# Shaping a nanobody against a Treponema beta flower protein

The target is a 4-fold beta flower protein from Treponema, possibly a single domain of it.

Target sequence: MDYLYDKNGNAVGIMKNNRIYDMNGAYSGQLDGSHVHKSDGSYVGELNNGMVLNMFKVRTPLVPAVPSYEVPPVPPVPRVPFPTIYSDVSDDLFNKD

The starting design is a nanobody that the model cannot place on the target with any certainty.

Starting sequence: EVQLVESGGGLVQPGGSLRLSCTTSTSLSSLLAVGWYRQAPGKQRELVASIAGEVYIYYADSMKGRFTISRDNARNTVFLEMNNLTTEDTAVYYCNAEKSTPNGFYSSYWGQGTQVTVSS

A model of the two together, with the target as the first chain:
């Protein structure tokens, strides 16, 4: 199990068995290699250093997986804010508009 | 694997100063970030200061102006200079290092901690 972070160092989700869940344990997406897709299969961005970033890639949608649920994870120690030239797209992954 | 060794903790009077050191088993340039956390008894571990890459320095708001983080690449060492210490700074101070992994995540490594006690 690995945590996903936004660029401000806040945990926004977890990855387990190539599935992505928010901090409430709700199924939110899937990972194909480094490519992050929403639960509906649409492409979001790239996994890079524990963040989900727009790295200007284009990927075809995946077949949506059957939703699942995880126990809400314990919030980790906050991470150092990490500068990047790429846009943080974790809000798109977790349906934050 | 990255091994971290903290040193420089001890007993100091209020208003005093200490310099903590964290020596890494790998070059500092191979790491994403090195930082200092602290944990007082009964409290959660909190970020104090960090340096990401060579130039991005972060301080928690309560430490700004009193603490300084710096690095010595030749010695693979990161320092935390702590000035104007108060009893509220009493804690175990931990060094943390982050290193990229091939799967798009990172690994986090912790030292054993060094005790800082501020007491009159």
């Amino acid at each position: 199990m690995d945590y996903l972070y936004d660029k401000n160092g806040n945990a926004v989700g977890i990855m387990k068995n190539n599935r992505i869940y928010d901090m409430n344990g709700a199924y939110s997406g899937q990972l194909d290699g480094s490519h992050v897709h929403k639960s509906d299969g649409s492409y979001v961005g790239e996994l890079n250093n524990g963040m989900v970033l727009n790295m200007f890639k284009v990927r075809t949608p995946l077949v949506p997986a059957v939703p699942s649920y995880e126990v809400p994870p314990v919030p980790p120690v906050p991470r150092v804010p990490f500068p990047t030239i790429y846009s943080d797209v974790s809000d798109d992954l977790f349906n934050k508009d | 694997e990255v091994q971290l060794v903290e040193s420089g903790g001890g007993l100091v009077q209020p208003g005093g100063s200490l310099r903590l050191s964290c020596t890494t088993s790998t070059s500092l340039s191979s790491l994403l970030a090195v930082g200092w956390y602290r944990q007082a008894p009964g409290k959660q571990r909190e970020l104090v200061a960090s340096i990401a890459g060579e130039v991005y320095i972060y301080y928690a708001d309560s430490m700004k102006g009193r603490f300084t983080i710096s690095r010595d690449n030749a010695r693979n060492t990161v320092f935390l200079e702590m000035n104007n210490l108060t009893t509220e700074d009493t804690a175990v101070y931990y060094c943390n290092a982050e290193k990229s992994t091939p799967n798009g995540f990172y690994s986090s490594y912790w030292g054993q901690g060094t005790q800082v006690t501020v007491s009159s």

All structures here are computed, and every effect on binding is a prediction drawn from them. Residues are numbered sequentially along each chain, not by an antibody scheme. Each candidate carries mutations in the binder and is compared with the parent, the best design so far.

## 1. Positions 100 and 103

The first candidate changes serine 100 to asparagine and asparagine 103 to glutamate, both in CDR3, where neither has reliable contacts. It is predicted to underperform the parent. Its placement stays uncertain, so contacts offer no explanation.

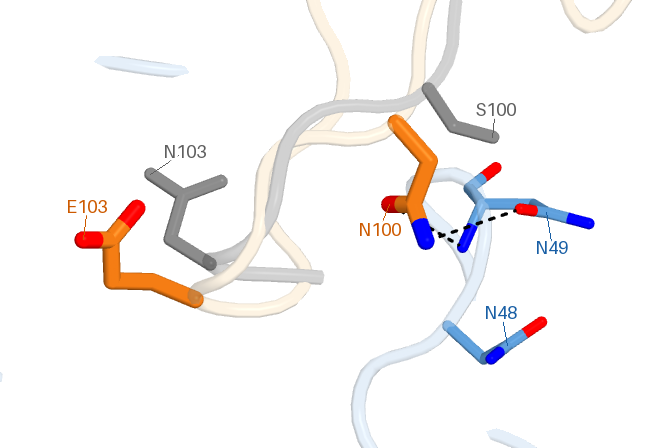
Serine 100 to asparagine and asparagine 103 to glutamate near target Asn48 and Asn49, with old side chains gray, new ones orange and target residues blue. Dashes in these pictures mark polar contacts in a single prediction; the text goes by what most predictions agree on, which may be fewer bonds.

## 2. Position 103

This candidate changes only asparagine 103 to leucine. As a result, predicted affinity rises sharply, and it becomes the parent. The binder now has a defined pose, with Leu103 against target Gly33. Glycine leaves its backbone exposed, probably offering a surface that a nonpolar side chain can cover.

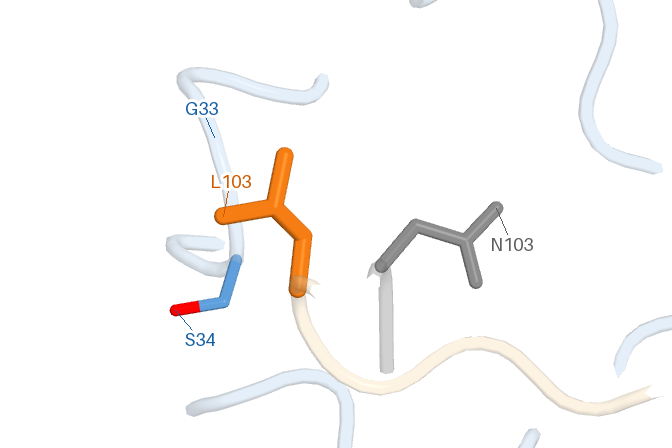
Asparagine 103 to leucine, with target Gly33 and Ser34.

## 3. Position 50

In CDR2, serine 50 to phenylalanine replaces a small residue touching target Val80. Modeled binding moves far downward. The pose becomes uncertain, suggesting that the ring, added by itself, is hard to accommodate.

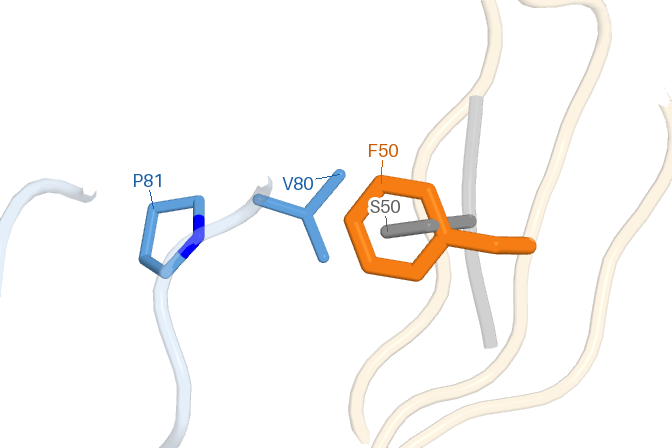
Serine 50 to phenylalanine, with target Val80 and Pro81.

## 4. Position 100

Serine 100 to threonine adds a methyl group to a residue that hydrogen-bonds to target Asn49. The candidate is predicted to bind less well than the parent. Thr100 only grazes Asn49, and binder Leu32, Tyr37 and Glu98 lose contacts, although Tyr106 gains one. The branch may nudge the interface out of alignment.

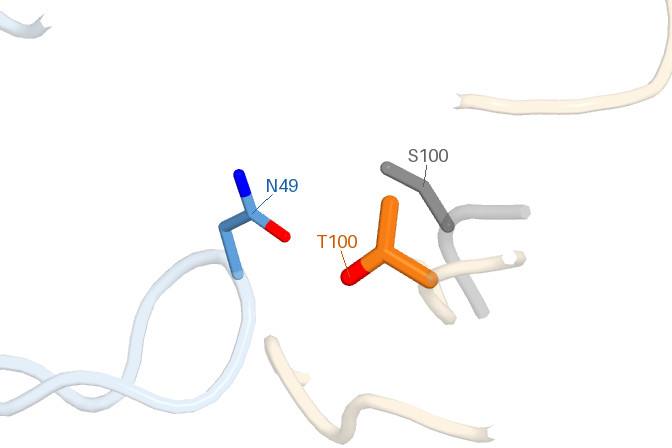
Serine 100 to threonine, with target Asn49.

## 5. Position 100

Serine 100 to leucine puts a larger, nonpolar group at the same hydrogen-bonding site. Much predicted affinity is lost, along with any settled pose. Every replacement tried here is bigger than serine, so space may be tight.

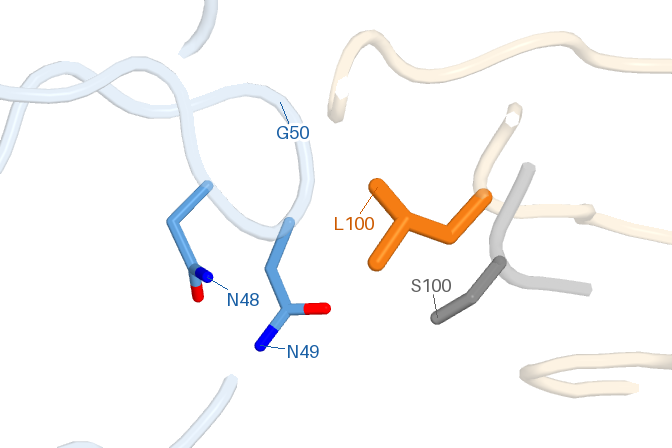
Serine 100 to leucine, with target Asn48, Asn49 and Gly50.

## 6. Position 58

Tyrosine 58 to leucine replaces a CDR2 ring lying against target Pro81. Per the model, binding falls steeply, and the binder's position becomes unclear. Aromatic faces stack well on proline, which leucine probably cannot imitate.

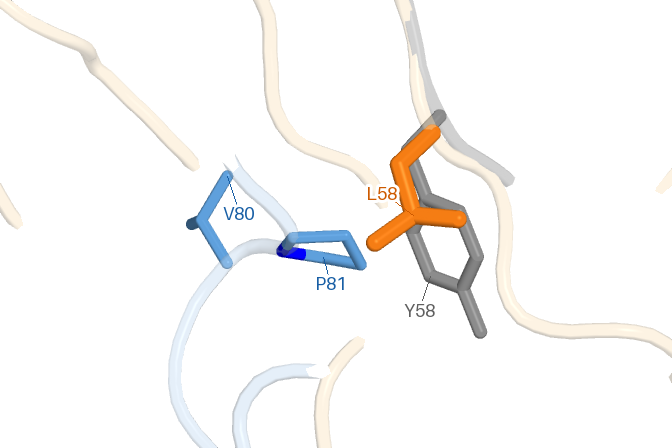
Tyrosine 58 to leucine, overlaid on the parent's pose, with target Val80 and Pro81.

## 7. Position 98

Glutamate 98 to lysine reverses a CDR3 charge that forms a salt bridge with target Arg79. The parent is predicted to far outbind this candidate. No dependable pose remains, plausibly because repulsion replaces attraction.

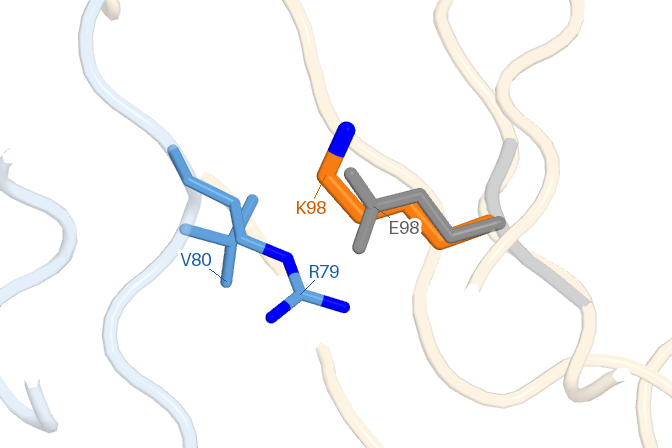
Glutamate 98 to lysine, overlaid on the parent's pose, with target Arg79 and Val80.

## 8. Positions 50 and 53

Serine 50 to phenylalanine returns, paired with glycine 53 to leucine. In the parent's CDR2, Ser50 touches target Val80, while Gly53 has no lasting contact. Predicted affinity is gained, and the pair is carried forward.

Phe50 rests on target Val80 and Leu53 reaches target Phe82, extending the hydrophobic contact. Comparison with candidate 3 shows that Leu53 makes the difference when Phe50 is present. Leu53 is never tested alone, so whether Phe50 helps is unknown.

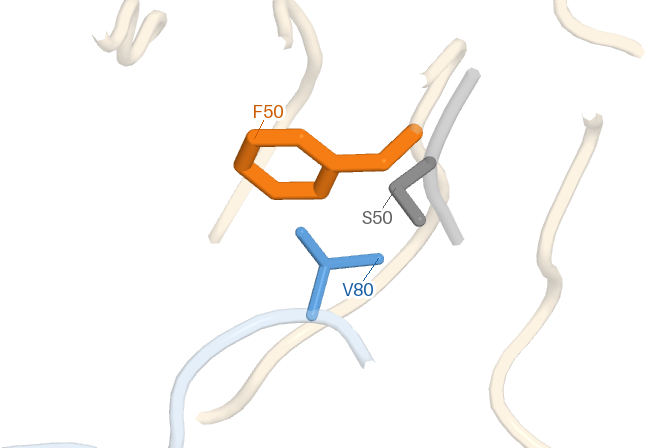
Serine 50 to phenylalanine, with target Val80.

## 9. Position 32

Leucine 32 to isoleucine reshapes a CDR1 side chain touching target Asn49 and Phe82. Modeled binding moves neither clearly up nor down, so the parent stays. Ile32 keeps these partners despite some contact shifts in CDR3, suggesting that either isomer fits.

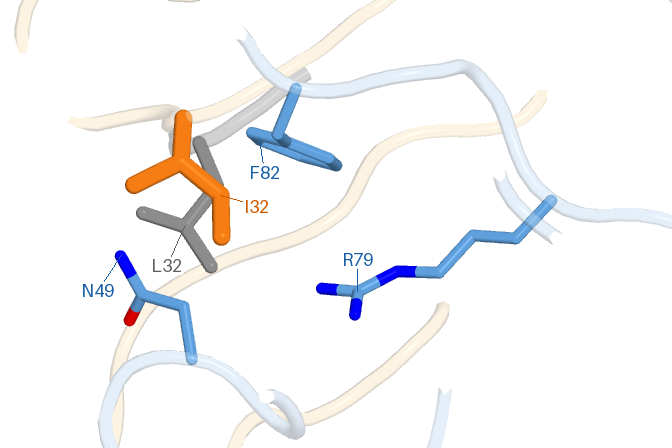
Leucine 32 to isoleucine, with target Asn49, Arg79 and Phe82.

## 10. Position 106

Tyrosine 106 to phenylalanine removes a hydroxyl in CDR3. The tyrosine hydrogen-bonds to the backbone of target Tyr3 and lies against target Tyr5 and Gly50. The candidate is predicted to outbind the parent and replaces it.

Phe106 keeps the packing and adds target Arg79. Binder Ala52 and Leu53 reach target Pro83, and binder Phe105 reaches target Leu4. Better seating seems to outweigh the loss of hydrogen bonds here and at binder Ser100.

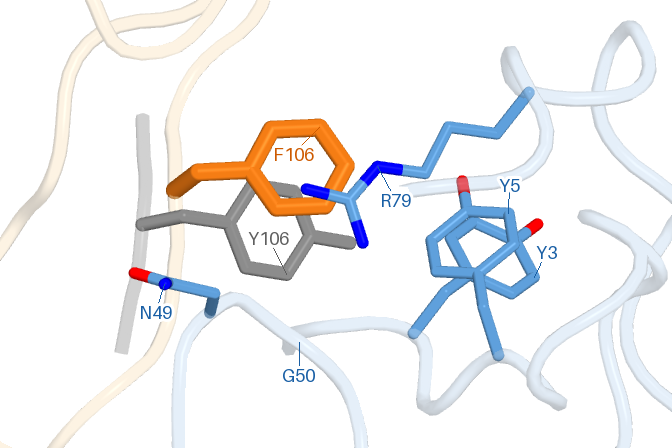
Tyrosine 106 to phenylalanine, with target Tyr3, Tyr5, Asn49, Gly50 and Arg79.

## 11. Positions 56 and 103

This candidate combines tyrosine 56 to leucine, at a CDR2 contact with target Pro83, and leucine 103 to threonine, beside target Gly33. Predicted affinity declines. Leu56 still meets Pro83, but Thr103 leaves Gly33 and just brushes target Leu47. Binder Ala52 and Phe105 also lose contacts, while Ser100 regains its hydrogen bond. Reduced nonpolar coverage may be responsible, but neither mutation can be singled out.

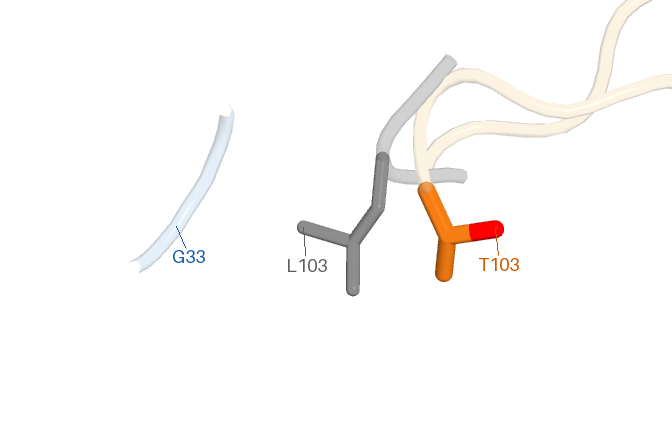
Leucine 103 to threonine, with target Gly33.

## 12. Positions 53 and 106

Leucine 53 to valine shortens a residue touching target Phe82 and Pro83, while phenylalanine 106 to aspartate puts a charge against target Tyr5, Gly50 and Arg79. Computed binding drops a long way, and the pose is unresolved. Both mutations remove hydrophobic surface, so either could contribute. The nearby arginine does not appear to compensate.

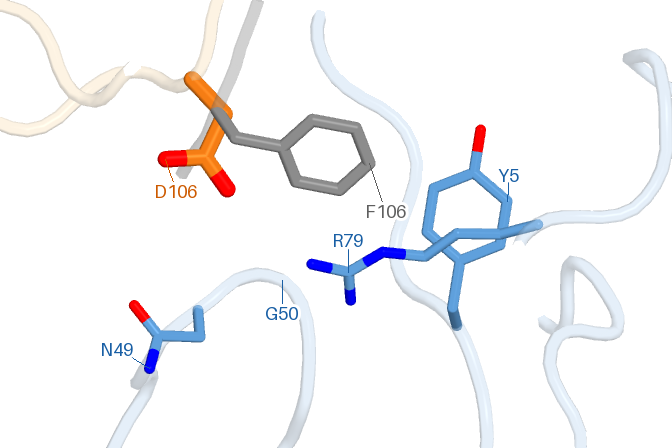
Phenylalanine 106 to aspartate, overlaid on the parent's pose, with target Tyr5, Asn49, Gly50 and Arg79.

## 13. Position 106

Phenylalanine 106 to leucine keeps that site nonpolar but removes the ring. The candidate underperforms the parent in the prediction. Leu106 retains target Tyr5 and Arg79 but trades target Gly50 for Asn49. Binder Leu47 and Phe105 lose contacts, although Ser100's hydrogen bond returns. A flat ring probably fits this surface better.

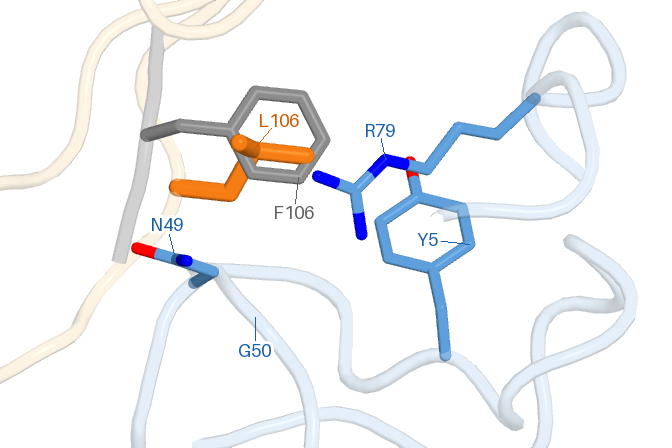
Phenylalanine 106 to leucine, with target Tyr5, Asn49, Gly50 and Arg79.

## 14. Position 52

Alanine 52 to isoleucine enlarges a CDR2 residue touching target Phe82 and Pro83. The mutation brings a gain in predicted affinity and is kept. Ile52 also reaches target Val80, though binder Leu53 lets go of Pro83. The larger side chain likely fills space that alanine leaves open.

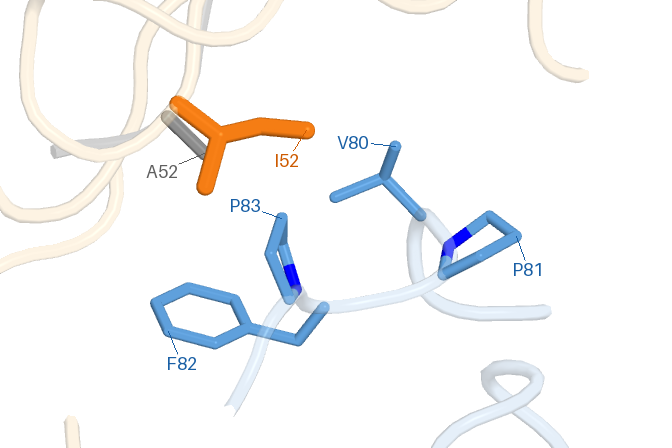
Alanine 52 to isoleucine, with target Val80, Pro81, Phe82 and Pro83.

## 15. Position 52

Isoleucine 52 to valine trims the side chain spanning target Val80, Phe82 and Pro83. Per the model, binding holds about level, and Ile52 stays. Valine reaches the same residues, so it appears to be large enough.

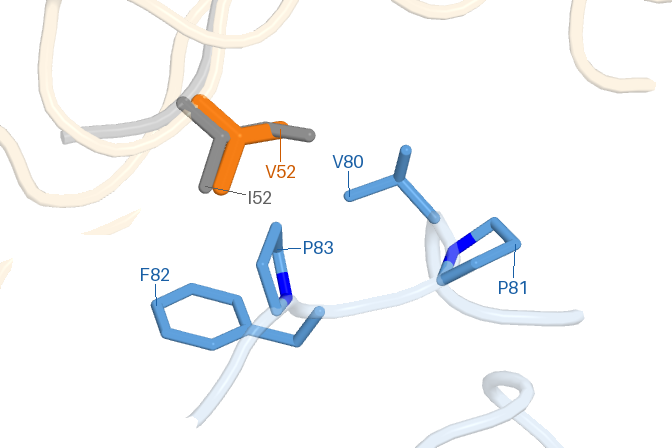
Isoleucine 52 to valine, with target Val80, Pro81, Phe82 and Pro83.

## 16. Position 104

Glycine 104 to isoleucine adds a side chain where the CDR3 backbone hydrogen-bonds to the backbone of target Asn49 and Gly50. The candidate is predicted to fall far short of the parent.

Ile104 touches target Ser34 and Leu47, but the bond to Gly50 disappears. Binder Leu103 loses target Gly33, and binder Phe105 loses target Leu4 and Leu31. Glycine probably allows a close approach or backbone shape that isoleucine prevents.

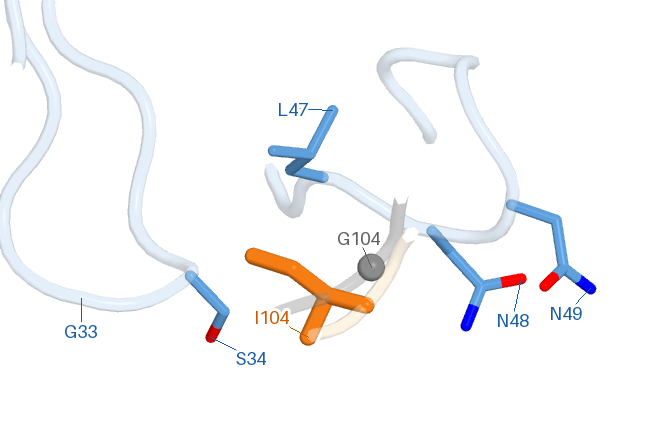
Glycine 104 to isoleucine, with target Gly33, Ser34, Leu47, Asn48 and Asn49.

## 17. Position 106

Phenylalanine 106 to serine swaps the ring against target Tyr5, Gly50 and Arg79 for a small polar group. Predicted affinity is lost. Ser106 hydrogen-bonds to Arg79, but the ring's packing goes, as do binder Glu98's salt bridge and contacts from binder Leu53 and Leu103. Again, ring packing seems worth more than a hydrogen bond.

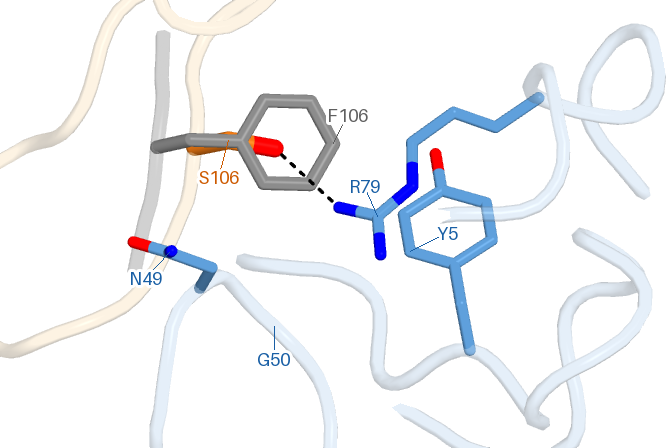
Phenylalanine 106 to serine, with target Tyr5, Asn49, Gly50 and Arg79.

## 18. Position 52

Isoleucine 52 to methionine offers target Val80, Phe82 and Pro83 a more flexible partner. Modeled binding barely moves, and the parent stays. Met52 keeps the same contacts, suggesting that nonpolar bulk matters more here than exact shape.

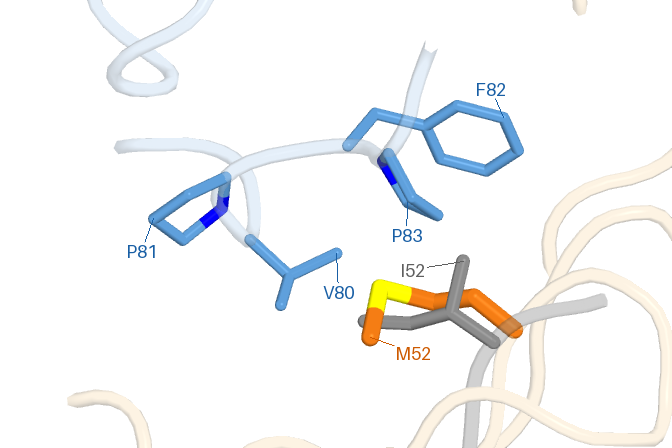
Isoleucine 52 to methionine, with target Val80, Pro81, Phe82 and Pro83.

## The resulting design

Candidate 14 is the best overall, carrying Phe50, Ile52, Leu53, Leu103 and Phe106. It is predicted to bind far better than the start, and its interface is modeled with confidence.

Final sequence: EVQLVESGGGLVQPGGSLRLSCTTSTSLSSLLAVGWYRQAPGKQRELVAFIILEVYIYYADSMKGRFTISRDNARNTVFLEMNNLTTEDTAVYYCNAEKSTPLGFFSSYWGQGTQVTVSS

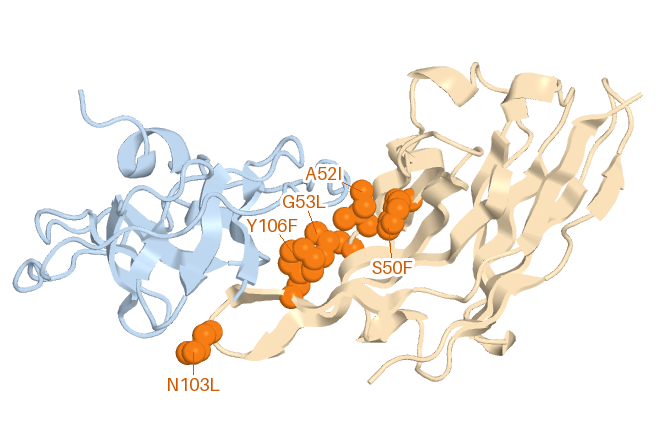
The final complex, with the target pale blue, the binder pale orange and side chains that differ from the start as orange spheres.

## What this target wants

Along the target's proline-rich loop from Val77 to Pro83, the predictions favor broad nonpolar coverage. The binder does best with a ring at 58, isoleucine, valine or methionine at 52, and Leu53 accompanying Phe50. Glu98 answers the charge of target Arg79, and position 32 accepts leucine or isoleucine. Binder Tyr37, Leu47 and Tyr56 also contact this loop, but none is tested individually.

In CDR3, the predictions favor leucine at 103 over target Gly33, glycine at 104 for backbone pairing, and phenylalanine at 106 against target Tyr5, Gly50 and Arg79. Binder Phe105, never varied, sits among target Asp2, Leu4, Met15, Leu31 and Leu47.

The modeled results argue against enlarging binder positions 100 or 104, placing a positive charge at 98, removing the rings at 58 or 106, or introducing Phe50 alone. A new contact tends to help only when the surrounding interface stays seated.